The binding site on this DUF177 domain-containing protein, from Terrabacteria group bacterium ANGP1, posed a mixed chemical problem. Exposed hydrophobic side chains lay among charged residues and free backbone groups, so a partner had to cover nonpolar surface without leaving polar groups unsatisfied.

Target sequence: MRVNIGPLLADRGAIRTVAYSEWVEPPAEDATLLQPVMGELVLAGTGRSVCLTGRLRTRLSLDCGACLAGYEHPLEFAVAEEFRRAAPFSAAGAGGERELDSDDFVVPVGPDDTFDLTEVVRQHLVLALPIAPRCREDCRGLCATCGADLNLGSCACAGRPADARRRLGAPGPAVRPGRRLTKKE

Starting minibinder, 67 residues in three helices: QEEIERALRQFKKVFKRIKAYARRRYGKGNPQAYRTLRRLFKKYFKKILARFPNERLEREFRRFMRQ

All structures and binding outcomes were computed, and none was measured experimentally. Each variant was made from, and compared with, the best binder so far, called the reference. Residues belong to the binder unless identified as the target's.

## Variant 1: Lys46 and Arg62

Carrying Lys46 to Gln and Arg62 to Lys, the binder was essentially unchanged in predicted binding. On helix 2, glutamine lay against target Phe105 as lysine had, while position 62 on helix 3 had no stable partner. Added contacts from Thr36 and Arg39 brought no evident benefit, and the starting design remained the reference.

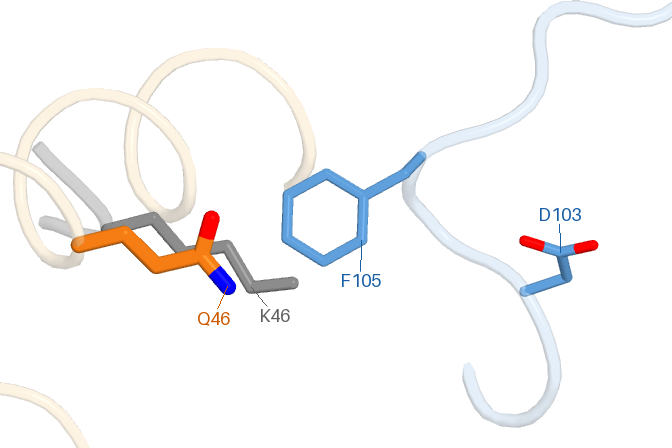
Lys46 to Gln, with the old side chain gray, the new one orange, and target Asp103 and Phe105 blue. Dashes in these pictures mark polar contacts in a single prediction; the text follows the consensus of the predictions, so the two can differ.

## Variant 2: Lys46 and Arg66

The variant with Lys46 to Gln and Arg66 to Gln seemed, in the model, to bind about as strongly as the reference. Gln46 again met target Phe105, suggesting that this contact needed no positive charge. Neither residue at position 66 engaged the target.

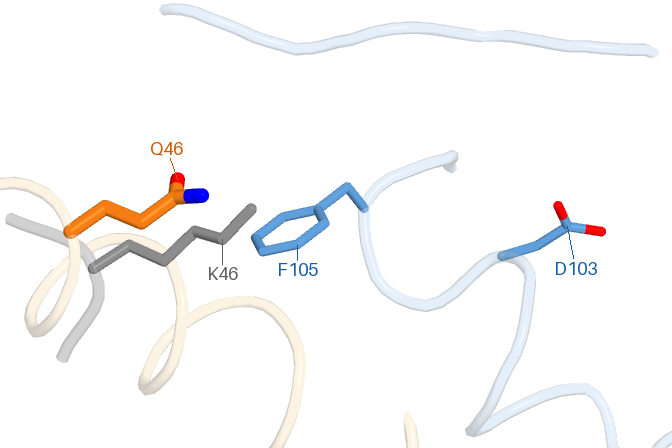
Lys46 to Gln beside target Asp103 and Phe105.

## Variant 3: Arg62

With Arg62 to Met included, the binder was expected to track the reference closely. Methionine reached target Leu100, where arginine had made no lasting contact, but this hydrophobic pairing apparently added little.

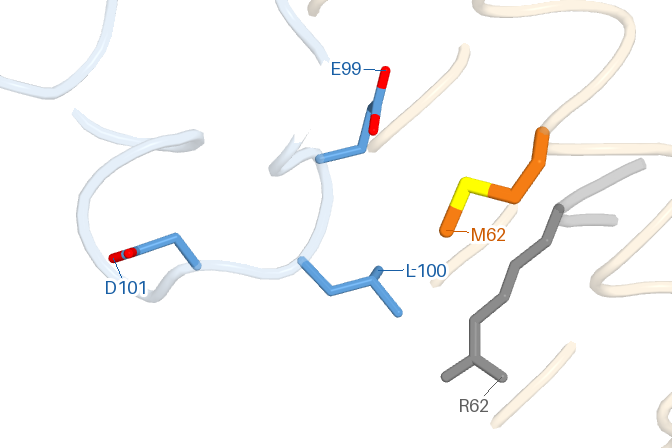
Arg62 to Met near target Glu99, Leu100 and Asp101.

## Variant 4: Arg17 and Arg66

Carrying Arg17 to Val and Arg66 to Phe, the binder was severely impaired in predicted binding. No reliable complex emerged. From helix 1, Arg17 had rested against target Val126 and Leu129 and hydrogen-bonded to the target backbone at Leu129 and Pro130. Valine's short, nonpolar side chain cannot supply those bonds, a plausible cause, although the substitutions were not separated.

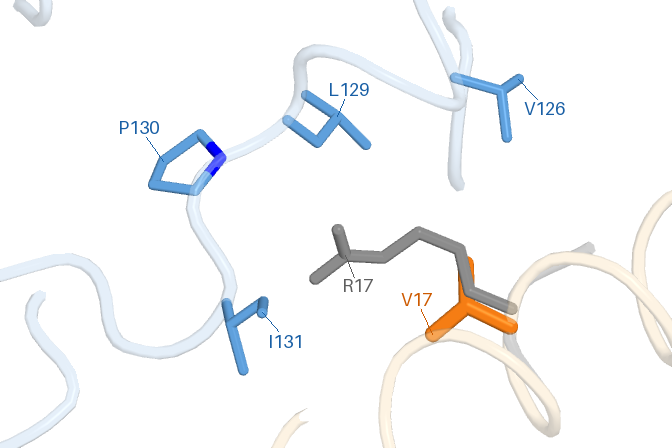
Arg17 to Val, overlaid on the earlier design's pose, with target Val126, Leu129, Pro130 and Ile131.

## Variant 5: Lys42

The Lys42 to Arg variant appeared, by prediction, to bind about as strongly as the reference. Both long, positive side chains leaned from helix 2 onto target Phe105, and the exchange was not kept.

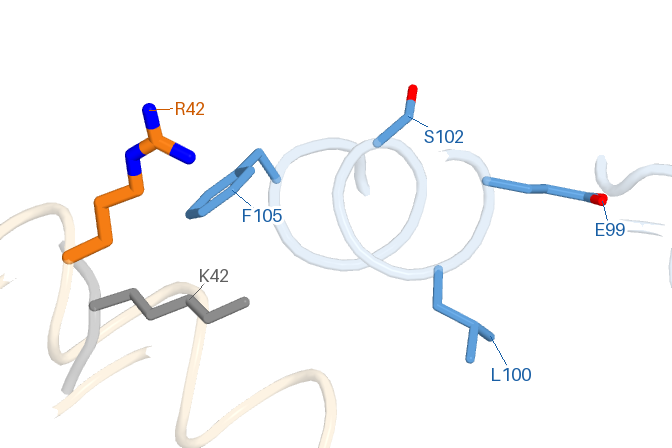
Lys42 to Arg near target Leu100, Ser102 and Phe105.

## Variant 6: Leu40 and Tyr44

With Leu40 to Arg and Tyr44 to Ser included, the binder was predicted to fall far short of the reference. Its position on the target became uncertain. On helix 2, Leu40 had covered target Gln123 and Leu127, and Tyr44 had covered target Ile131. Placing a charge on this largely nonpolar patch, removing an aromatic ring, or both probably spoiled the fit.

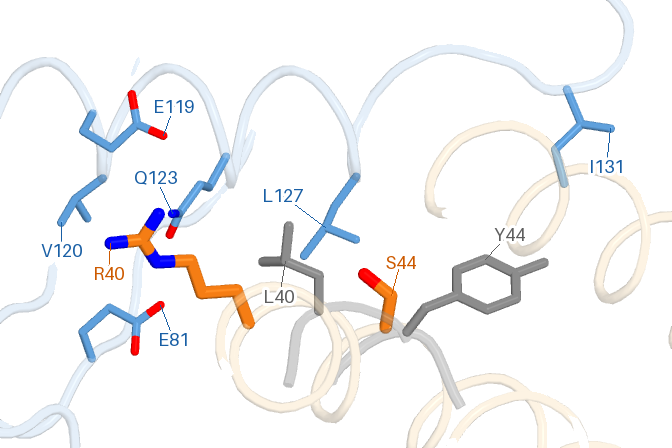
Leu40 to Arg and Tyr44 to Ser, overlaid on the earlier design's pose, with target Gln123, Leu127 and Ile131.

## Variant 7: Tyr26 and Arg38

Carrying Tyr26 to Arg and Arg38 to Tyr, the binder was impaired in computed binding. Tyr26 on helix 1 had hydrogen-bonded to target Glu119, whereas Arg38 on helix 2 had no consistent partner in this reference. Without a dependable model of the new complex, the loss could not be assigned to either substitution.

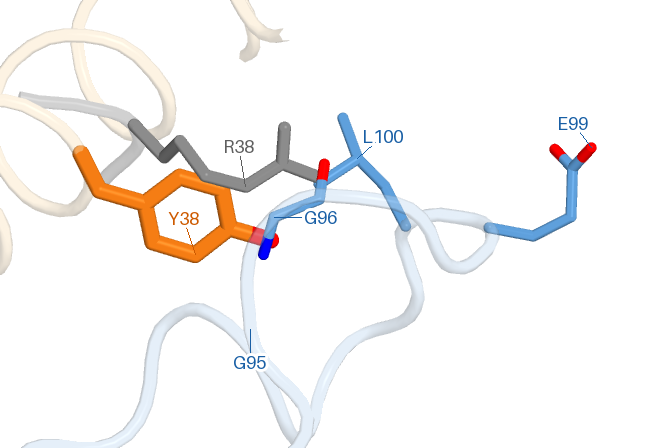
Arg38 to Tyr near target Gly95, Gly96, Glu99 and Leu100.

## Variant 8: Tyr21 and Leu40

The variant with Tyr21 to His and Leu40 to Ile was predicted to bind far less strongly than the reference. It could not be placed reliably. Tyr21 on helix 1 had hydrogen-bonded to target Glu119 while lying across target Arg122, Gln123 and Val126. Histidine may have been too short for both roles, or isoleucine's different branching may have fitted target Leu127 poorly.

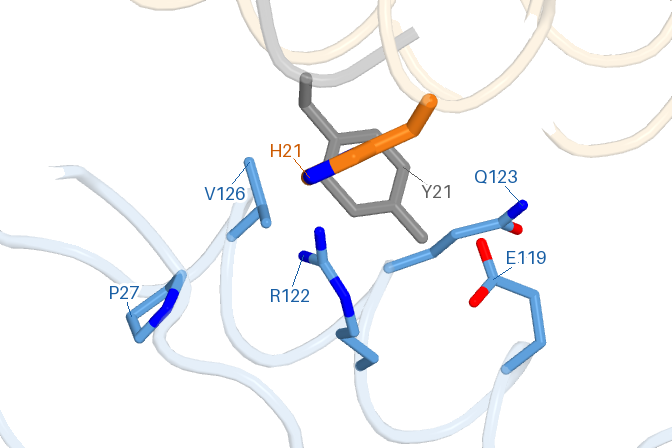
Tyr21 to His among target Glu119, Arg122, Gln123 and Val126.

## Variant 9: Tyr21 and Lys46

With Tyr21 to Arg and Lys46 to Ala included, the binder was expected to underperform the reference greatly. No convincing bound arrangement was found. Arginine replaced an aromatic ring with positive charge near target Arg122, a likely liability, though alanine also shortened the side chain that had reached target Phe105.

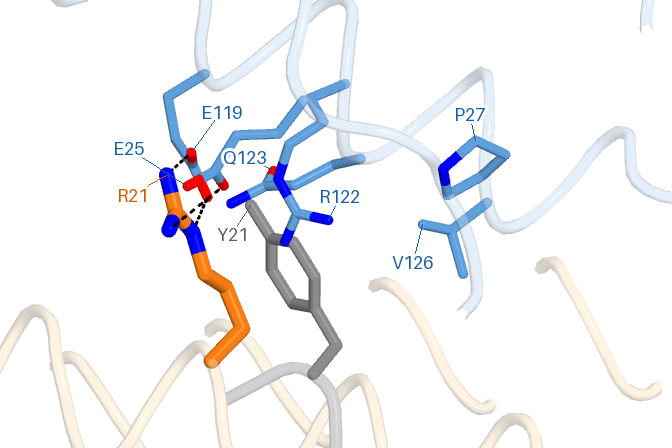
Tyr21 to Arg among target Glu119, Arg122, Gln123 and Val126.

## Variant 10: Lys13

Carrying Lys13 to Leu, the binder was about level with the reference in predicted binding. Both helix 1 side chains touched target Ile131, suggesting that lysine's hydrocarbon stem already provided enough nonpolar cover.

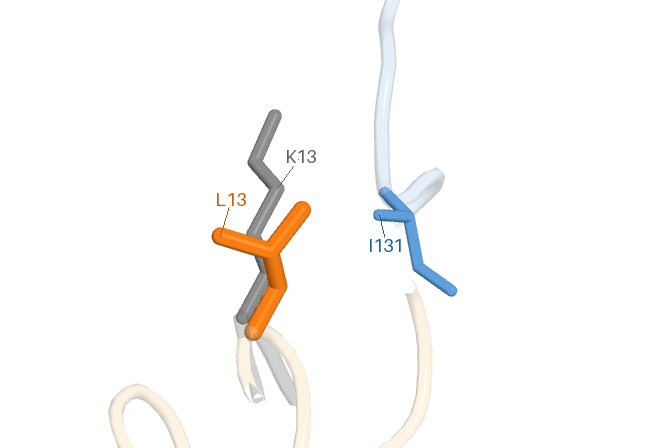
Lys13 to Leu beside target Ile131.

## Variant 11: Phe52

The Phe52 to Leu variant seemed, in the calculations, to bind more strongly than the reference, and replaced it. This loop position made no stable target contact before or after, so the contacts did not explain the gain.

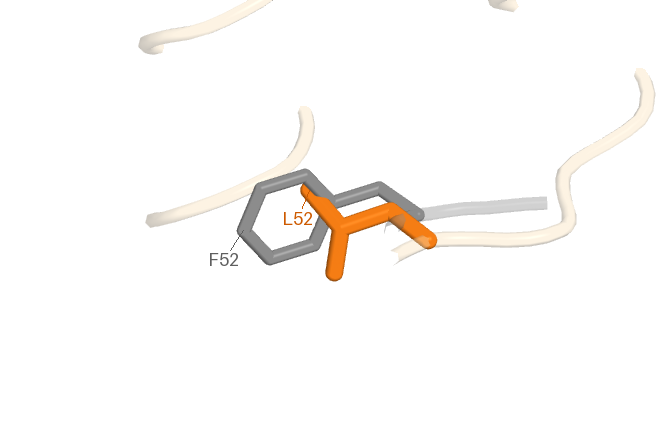
Phe52 to Leu, with no target residue close enough to be drawn.

## Variant 12: Lys43

With Lys43 to Arg included, the binder was predicted to underperform the new reference. Arginine preserved this helix 2 position's salt bridge to target Glu81 and hydrogen bond to the backbone of target Ala80. Its packing, however, shifted from target Phe105 and Leu127 onto Glu81. The broad guanidinium group may have fitted less well than lysine's compact tip.

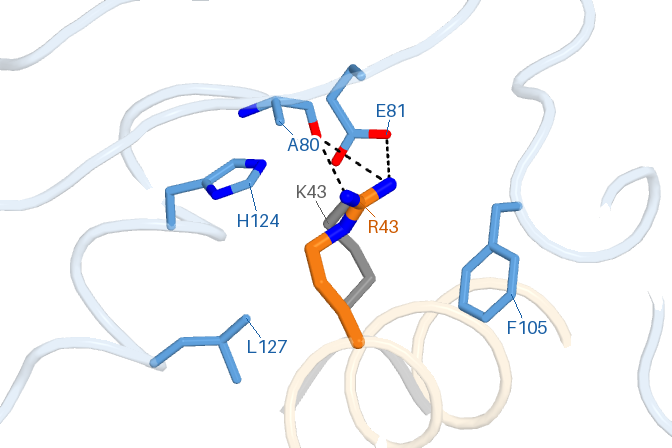
Lys43 to Arg among target Ala80, Glu81, Phe105 and Leu127.

## Variant 13: Arg39 and Lys43

Carrying Arg39 to Glu and Lys43 to Arg, the binder was impaired in modelled binding. Arg39 on helix 2 had formed a salt bridge with target Glu81, hydrogen-bonded to target Gln123 and touched target Val107; glutamate only grazed Gln123. Arg43 still paired with target Glu81, and some helix 1 contacts shifted. Charge reversal near an acid was plausibly unfavorable, but Arg43 alone had already lowered predicted binding.

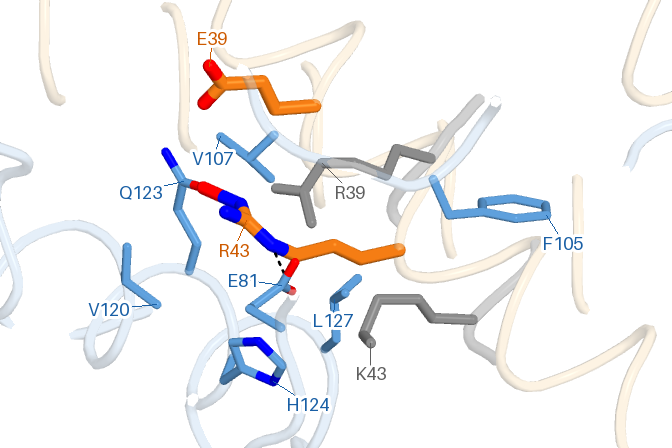
Arg39 to Glu and Lys43 to Arg with target Glu81, Val107, Gln123 and Leu127.

## Variant 14: Arg17 and Arg24

The variant with Arg17 to Met and Arg24 to Gln appeared, by prediction, to bind much less strongly than the reference. Methionine still touched target Leu129 but lost Val126 and the backbone hydrogen bonds. Further along helix 1, Gln24 gave up arginine's bond to the backbone of target Pro27, and Tyr26 lost its bond to target Glu119. The missing backbone anchors probably mattered, though their shares were unresolved.

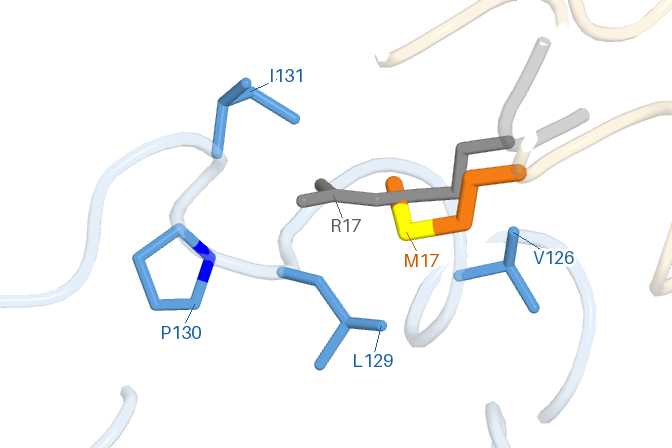
Arg17 to Met beside target Val126, Leu129, Pro130 and Ile131.

## Variant 15: Arg17 and Thr36

With Arg17 to Met and Thr36 to Gln included, the binder was expected to trail the reference by a wide margin. No trustworthy complex was obtained. Thr36 on helix 2 had only brushed target Gln123, so losing Arg17's hydrogen bonds seemed the likelier cause, although crowding by glutamine could not be excluded.

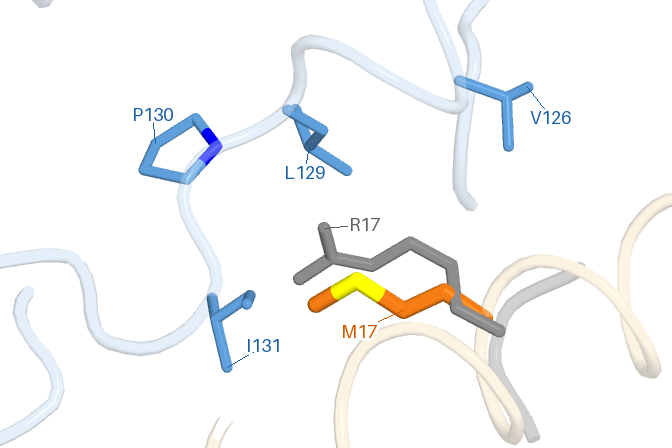
Arg17 to Met, overlaid on the earlier design's pose, with target Val126, Leu129 and Pro130.

## Variant 16: Lys42 and Phe61

Carrying Lys42 to Arg and Phe61 to Tyr, the binder was improved in predicted binding and became the reference. Arg42 stayed against target Phe105 but lacked the salt bridge that Lys42 had by then formed with target Asp104. Lys43 left target Phe105, and position 61 on helix 3 remained outside the interface. These contacts did not account for the gain. Arg42 had earlier been neutral, but Tyr61 was never tested alone.

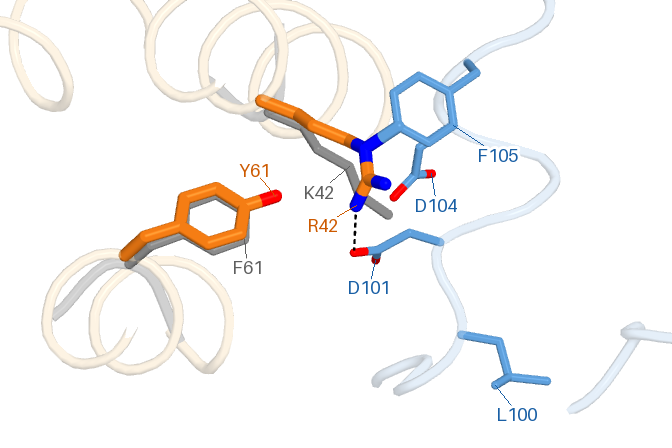
Lys42 to Arg and Phe61 to Tyr with target Leu100, Asp101, Asp104 and Phe105.

## Variant 17: Arg38 and Arg42

The variant with Arg38 to Leu and Arg42 to Lys seemed, in the model, to bind less strongly than the reference. In that reference, Arg38 formed salt bridges with target Asp101 and Asp104, which leucine could not replace. Lys42 kept contact with target Phe105, and Lys43 regained it. The lost charge pairs were a possible cause, but the reversion at position 42 may also have contributed.

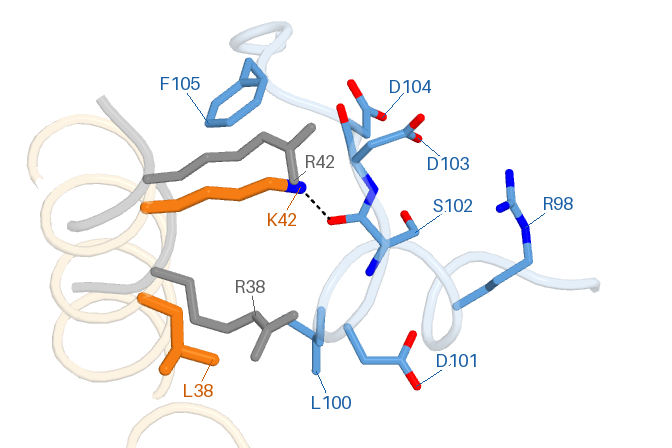
Arg38 to Leu and Arg42 to Lys near target Asp101, Asp104 and Phe105.

## Variant 18: Val14 and Tyr26

With Val14 to Met and Tyr26 to Phe included, the binder was predicted to outbind the reference, and both substitutions were kept. On helix 1, valine had touched only target Ile131, whereas the longer methionine also reached Leu127. Phe26 gave up tyrosine's hydrogen bonds to target Glu119 and Gln123. Arg17 gained a bond to the backbone of target Val126 and contact with Ile131, while Arg39 met target Phe105. Fuller hydrophobic coverage may have helped, but neither substitution was isolated.

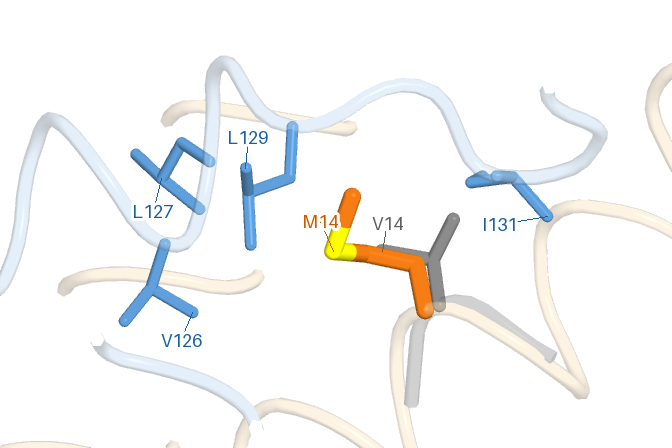
Val14 to Met beside target Val126, Leu127, Leu129 and Ile131.

## The resulting design

Variant 18 was the best overall, with predicted binding far better than that of the start. It carried Val14 to Met, Tyr26 to Phe, Lys42 to Arg, Phe52 to Leu and Phe61 to Tyr, and its interface was modelled with confidence.

Final sequence: QEEIERALRQFKKMFKRIKAYARRRFGKGNPQAYRTLRRLFRKYFKKILARLPNERLEREYRRFMRQ

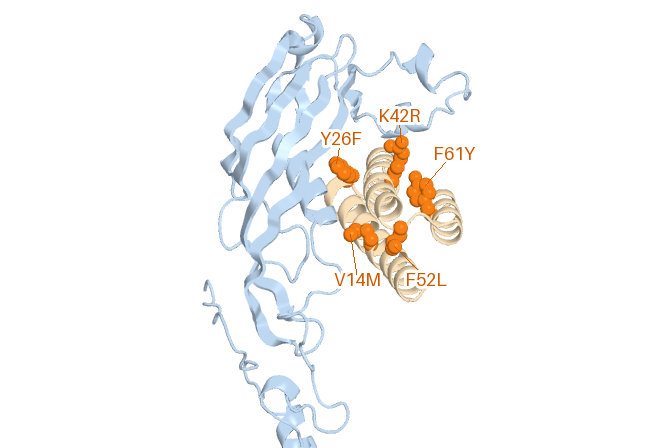
The final complex, with the target pale blue, the binder pale orange, and side chains differing from the start as orange spheres.

The predictions favored a binder that covered target Leu127 and Ile131 with hydrophobic or aromatic side chains, here Met14, Ile18, Leu40 and Tyr44. Around that patch, they favored residues combining packing with polar bonds: arginine at 17 for the target backbone at Val126, Leu129 and Pro130, tyrosine at 21 for target Glu119, and arginine at 39 with lysine at 43 for target Glu81. Arg24 bonded to the backbone of target Pro27, Arg25 paired with target Glu119, and the long side chains of Arg39, Arg42 and Met65 covered target Phe105.

Positions 13, 46, 62 and 66 tolerated some change, the Tyr26 hydroxyl was dispensable, and Leu52 showed that predicted gains could arise outside the interface. The predictions disfavored arginine at 43. On the less direct evidence of paired substitutions, they also argued against nonpolar residues at 17, replacing Tyr21, removing positive charge at 38 or 39, and placing charged or small polar residues at 40 and 44.